# Fitting a nanobody to a DUF4160 protein

The surface covered by this nanobody is a patch of strands and adjoining loops on a DUF4160 domain-containing protein, mixing charged side chains with aromatic and greasy ones. Every structure and outcome here comes from a computational prediction, and none has been checked by experiment.

Target sequence: MPTVLRVGGYRFFFYSMEGNEPSHIHVESGENVAKYWLEPVSLAMNDGFRSHELTKLRMLVIEHKNTFREAWDAHFGS

Starting nanobody: EVQLVESGGGLVQAGESLRLSCAASGSIASAIAVGWYRQPPGKQREGVAAIYRKGATEYAESVKGRFAISKANAKNTVYLQMNSLRPEDTAVYYCKVATRYREYWGQGTQVTVSS

A model of the two together, with the target as the first chain:
């Protein structure tokens, strides 16, 4: 599983094989994980994060969207 | 290291049900996610269902309301209940376990739905 970014105790990653899903990014911290779509940025799944954390995570995903999309395209588009 | 063995596939008629099982050789309690993927004939592998450590689930739009994923951590087993099967559900179904370190795949079980 490629790690794309680590910031503020959060690890942003994607799986090595995702099938035909639209571009997205997973984020974990401790035992919690969430998934965000990238186009446009929106919450796809939450497993344990509280709402204030989800707001912070959405802002981080928006901030780093280009990094996540470039990593996605490099892994799945090649 | 985790080995995954799928079972429960077979030939059924449209409208019938099947239940797939995926037995893991090691603990799945600490896995980030466990799930089912499928590869229809001549198509790319696609996600079907996933269940996360704390119980959140995801489903492909084409299977929502018909399929249900579950897990039994004490048995290290993941299940997929497939109801109201359609010919387009015909595929090889694969179990996947994702830990923080690795992604593990089963070898697949064939599901064939005839009209």
């Amino acid at each position: 599983m490629p790690t794309v970014l680590r910031v503020g105790g959060y690890r942003f990653f994607f799986y090595s094989m995702e099938g035909n899903e639209p571009s997205h990014i997973h984020v974990e911290s401790g035992e919690n994980v969430a998934k965000y779509w990238l186009e446009p940025v929106s919450l796809a799944m939450n497993d344990g994060f509280r709402s204030h954390e989800l707001t912070k995570l959405r802002m981080l995903v928006i901030e780093h969207k280009n990094t996540f999309r470039e990593a996605w395209d490099a892994h799945f588009g090649s | 290291e985790v080995q995954l063995v799928e079972s429960g596939g077979g030939l059924v008629q449209a409208g019938e049900s099947l239940r797939l099982s995926c037995a893991a050789s090691g603990s799945i309690a600490s896995a980030i996610a466990v799930g089912w993927y499928r590869q229809p004939p001549g198509k790319q592998r696609e996600g079907v269902a996933a269940i996360y450590r704390k119980g959140a689930t995801e489903y492909a739009e084409s299977v929502k309301g018909r399929f249900a994923i579950s897990k039994a951590n004490a048995k290290n087993t993941v299940y997929l209940q497939m109801n109201s099967l359609r010919p387009e559900d015909t595929a090889v179904y694969y179990c996947k376990v994702a830990t923080r370190y690795r992604e593990y795949w089963g070898q697949g079980t064939q599901v064939t739905v005839s009209s």

Residues are numbered sequentially along each chain, without an antibody numbering scheme. Each round mutates the best design so far, called the reference, and is compared with it.

## Round 1: A33R, T99D and R102N

Together, these mutations are predicted to improve binding, and the variant becomes the reference. In CDR1, Ala33 only grazes the target's Tyr15, whereas Arg33 lies against it and forms a salt bridge with Glu18. The nanobody's framework Tyr37 also gains a hydrogen bond to Glu18. Asp99 and Asn102, in CDR3, hardly reach the target. Arg33 is the likeliest contributor, though it is not tested alone.

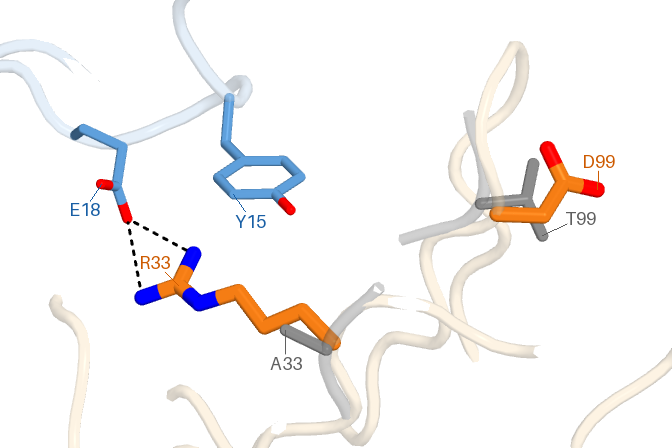
A33R and T99D with the target's Tyr15 and Glu18; old side chains are gray, new ones orange and target residues blue. Here and below, any dashes link polar atoms that lie close in one sampled model; the text follows the consensus of the predictions, so the two can differ.

## Round 2: A98S

This CDR3 variant scores about level with the reference, which stays. Serine rests on the target's Tyr15 just as alanine does, suggesting that either small side chain fits.

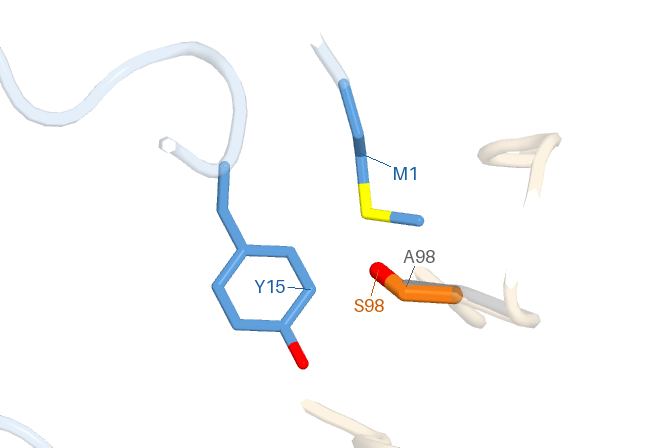
A98S with the target's Met1 and Tyr15.

## Round 3: Y52D

The variant scores far below the reference and is dropped. Tyr52, in CDR2, hydrogen-bonds to the target's His26 and sits against Val33, Met45 and Asp47. With aspartate, the model cannot place the nanobody reliably. Losing the broad ring probably removes an anchor.

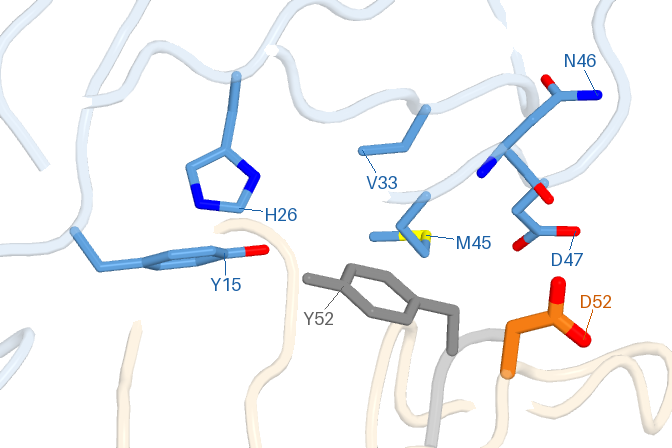
Y52D with the target's His26, Val33, Met45 and Asp47.

## Round 4: R33W, E58L and D99N

The combination is predicted to bind much more weakly and is discarded. Trp33 contacts and hydrogen-bonds to the target's Tyr15 but gives up the salt bridge to Glu18. In CDR2, Leu58 still touches the target's Lys35, without glutamate's salt bridge or its contact with Met45. Asn99 remains peripheral. The lost charge pairs plausibly matter, but their effects cannot be separated.

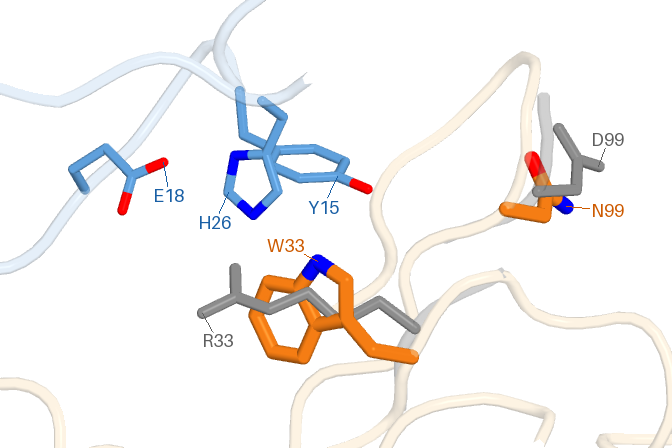
R33W and D99N with the target's Tyr15, Glu18 and His26.

## Round 5: Y101I

Predicted binding is essentially unchanged, so the reference keeps its tyrosine. Both side chains at this CDR3 position merely brush the target's Met1, leaving little to gain or lose here.

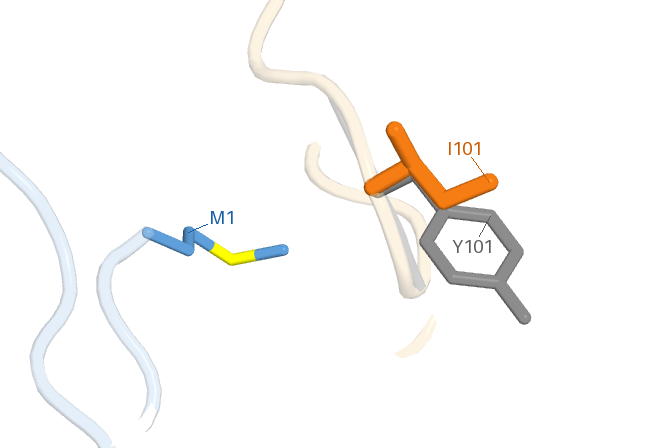
Y101I with the target's Met1.

## Round 6: E103L

This mutation is predicted to impair binding and is not kept. Glu103, in CDR3, hydrogen-bonds to both the side chain and backbone of the target's Ser16 and leans on Met1 and Tyr15. Leucine cannot make those bonds and scarcely meets Ser16, which likely explains the decline. The nanobody's Arg100 also loses a backbone hydrogen bond to the target's Arg11.

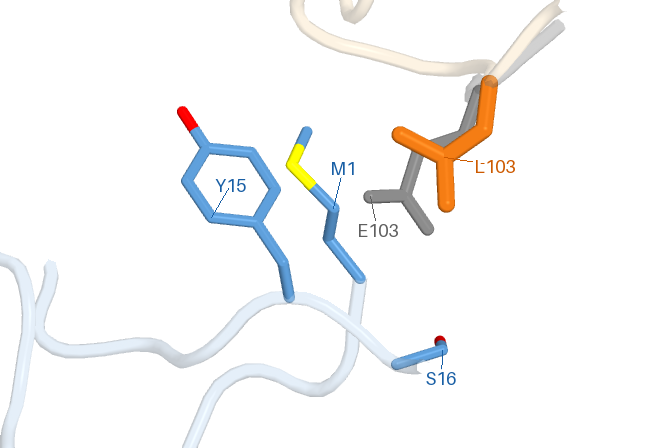
E103L with the target's Met1, Tyr15 and Ser16.

## Round 7: K54H

The variant scores above the reference and replaces it. Lys54, in CDR2, hydrogen-bonds to the target's Asn32, while histidine bonds to the backbone of Glu31 instead. Both keep a backbone hydrogen bond to Asp47. The compact ring may suit this spot better than a long, flexible chain.

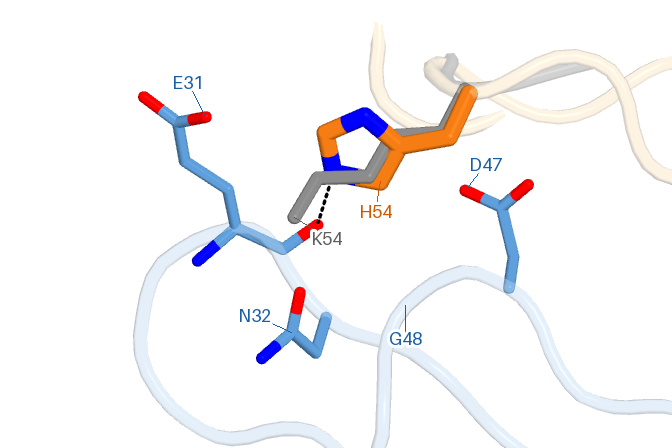
K54H with the target's Glu31, Asn32 and Asp47.

## Round 8: H54R

With arginine, the nanobody is predicted to bind more weakly, so His54 stays. Arg54 adds a salt bridge with the target's Glu31, a hydrogen bond to Asn32 and contact with Gly48. However, its neighbor Gly55 loses a backbone hydrogen bond to the target's Asp47. The extra contacts may come at the cost of how well CDR2 sits.

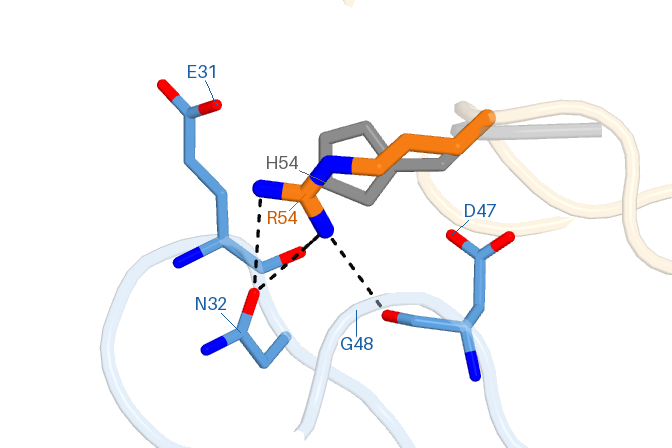
H54R with the target's Glu31, Asn32, Asp47 and Gly48.

## Round 9: Y52K, R53Y and E103L

This trio scores far below the reference and is set aside. No dependable binding arrangement emerges. The mutations remove the Tyr52 ring, the salt bridge from CDR2's Arg53 to the target's Glu31, and the Glu103 side chain that bonds to Ser16. E103L is already unfavorable alone, but each mutation's share here is unknown.

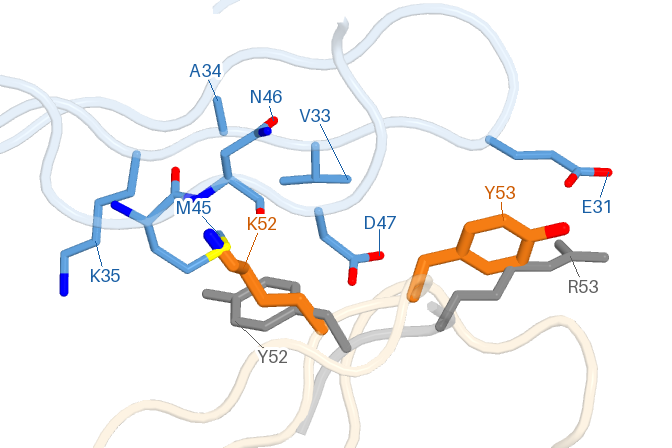
Y52K and R53Y laid onto the earlier design's pose, with the target's Glu31, Val33, Met45 and Asp47.

## Round 10: A98V

Valine is predicted to impair binding severely, and alanine remains. Val98 keeps the contact with the target's Tyr15 and also reaches Met1. Since serine is tolerated, the likely problem is branched bulk in a tight space.

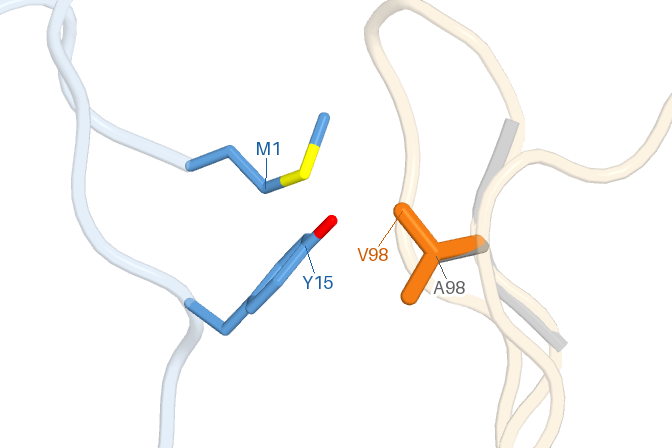
A98V with the target's Met1 and Tyr15.

## Round 11: Y52K

On its own, Y52K scores far below the reference and is rejected. The model again finds no convincing placement. Lysine might seem a good partner for the target's Asp47, but neither charge substitutes for tyrosine. The ring's fit against Val33 and Met45 and the bond to His26 seem to matter more.

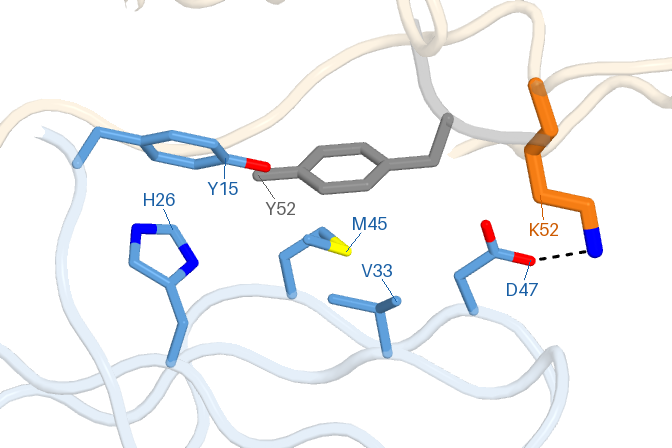
Y52K with the target's His26, Val33, Met45 and Asp47.

## Round 12: Y101D

This variant is predicted to bind more weakly and goes no further. Tyr101 lightly touches the target's Met1 and Arg6, and aspartate only skims Met1. Such faint contacts do not explain the drop, especially as isoleucine is tolerated.

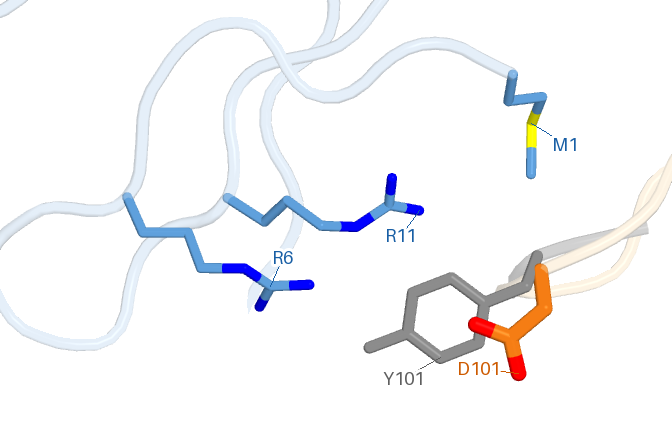
Y101D with the target's Met1, Arg6 and Arg11.

## Round 13: R33I, R100K and E103R

The set scores far below the reference, which is retained. Ile33 keeps the target's Tyr15 but loses Glu18. In CDR3, Lys100 gives up arginine's salt bridge to Glu28 and sits near the target's like-charged Arg6, while Arg103 loses the bonds to Ser16. The nanobody shifts, and its framework Trp105 leaves the target's Met17. With so much changed, no single mutation can be blamed.

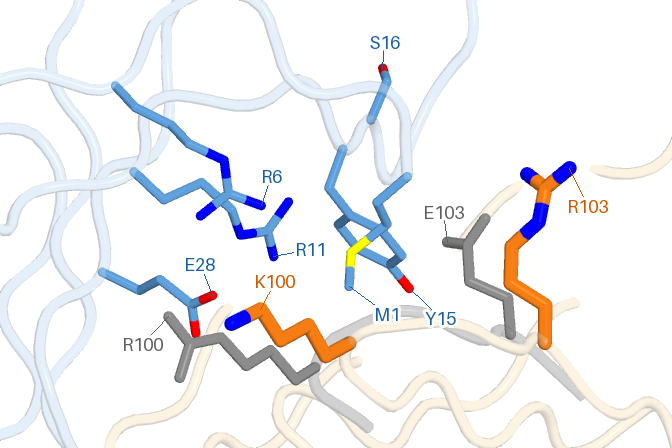
R100K and E103R with the target's Arg6, Arg11, Ser16 and Glu28.

## Round 14: I32R

Arginine at this CDR1 position is predicted to make the nanobody bind more tightly, and the variant becomes the reference. Ile32 rests on the target's Val33. Arg32 trades that for a salt bridge with Glu28 and a hydrogen bond to the backbone of Gly30. Its reach and charge appear to outweigh the lost hydrophobic contact.

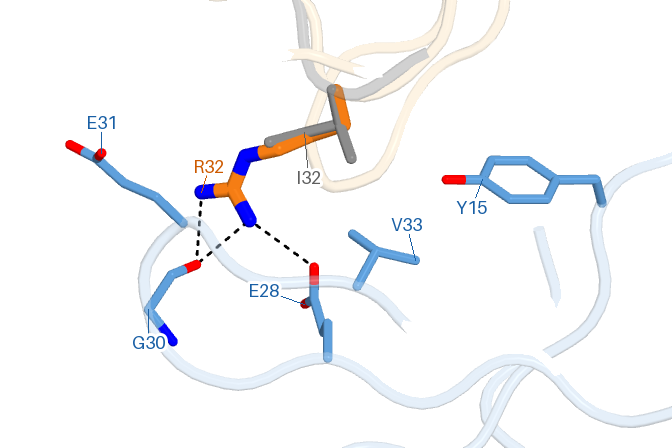
I32R with the target's Glu28, Gly30 and Val33.

## Round 15: H54Q, D99G and Y101R

These mutations score about the same as the reference and are not adopted. Gln54 preserves histidine's contacts and adds hydrogen bonds to the target's Asn32 and the Asp47 backbone. Gly99 stays marginal. Tyr101, which in this reference hydrogen-bonds to the target's Arg6, gives way to a positive charge close to Arg6 and Arg11. Gains and losses may cancel, or all may be small.

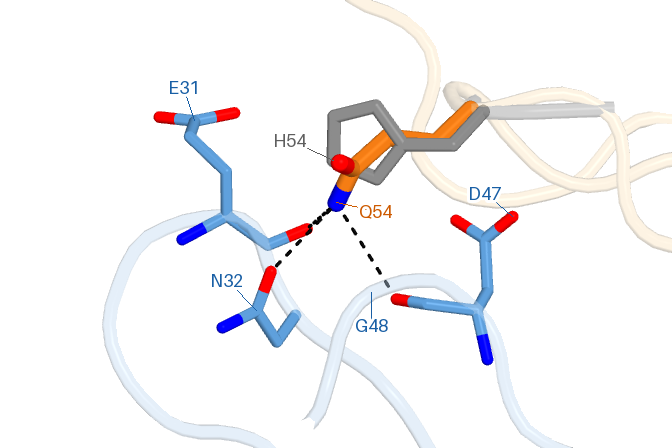
H54Q with the target's Glu31, Asn32 and Asp47.

## Round 16: A56S

Predicted binding barely changes, and the reference stands. In CDR2, serine keeps alanine's contacts with the target's Met45 and Asp47 and adds hydrogen bonds to Asp47 and the Asn46 backbone. These may only repay the cost of taking a hydroxyl out of water.

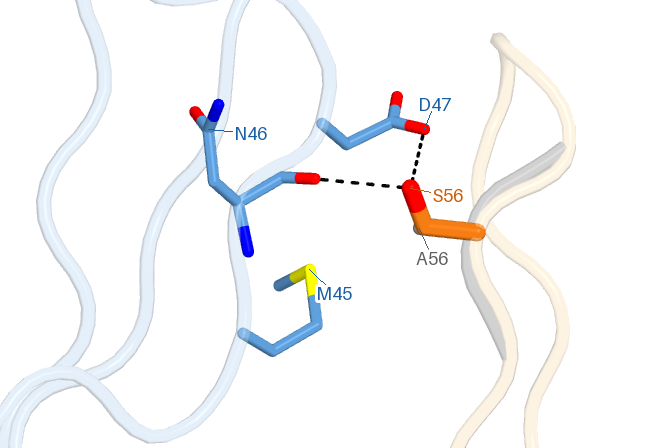
A56S with the target's Met45, Asn46 and Asp47.

## The resulting design

The best design comes from round 14 and carries I32R, A33R, K54H, T99D and R102N. It scores far above the starting nanobody, with a confidently predicted interface.

Final nanobody: EVQLVESGGGLVQAGESLRLSCAASGSIASARRVGWYRQPPGKQREGVAAIYRHGATEYAESVKGRFAISKANAKNTVYLQMNSLRPEDTAVYYCKVADRYNEYWGQGTQVTVSS

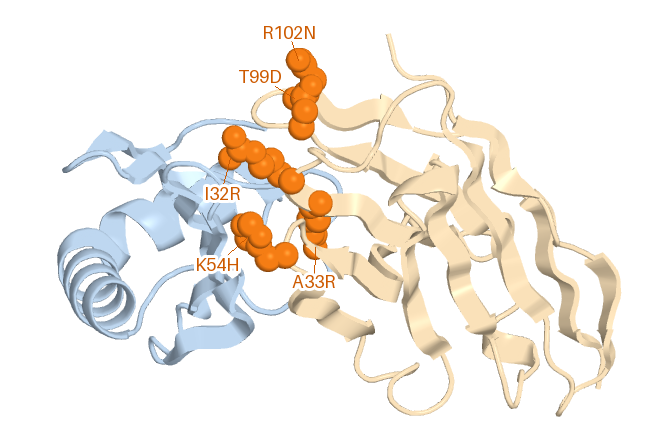
The final complex, with the target pale blue, the nanobody pale orange and side chains that differ from the start as orange spheres.

## What this target wants

The predictions favor an anchoring tyrosine at nanobody position 52, against the target's His26, Val33 and Met45, with the following CDR2 backbone hydrogen-bonded to Asp47. They prefer histidine to lysine or arginine at 54, alanine or serine at 98, and glutamate at 103 to engage the target's Ser16.

Arginine at 32 is favored for reaching the target's Glu28. The nanobody's Arg33, Arg53, Arg100 and Glu58 pair with the target's Glu18, Glu31, Glu28 and Lys35, respectively. These look worth keeping, although they are only tested in combinations.

The substitutions to avoid, by these predictions, are aspartate or lysine at 52, valine at 98, aspartate at 101 and leucine at 103. Extra contacts alone, as at positions 54 and 56, do not guarantee tighter predicted binding.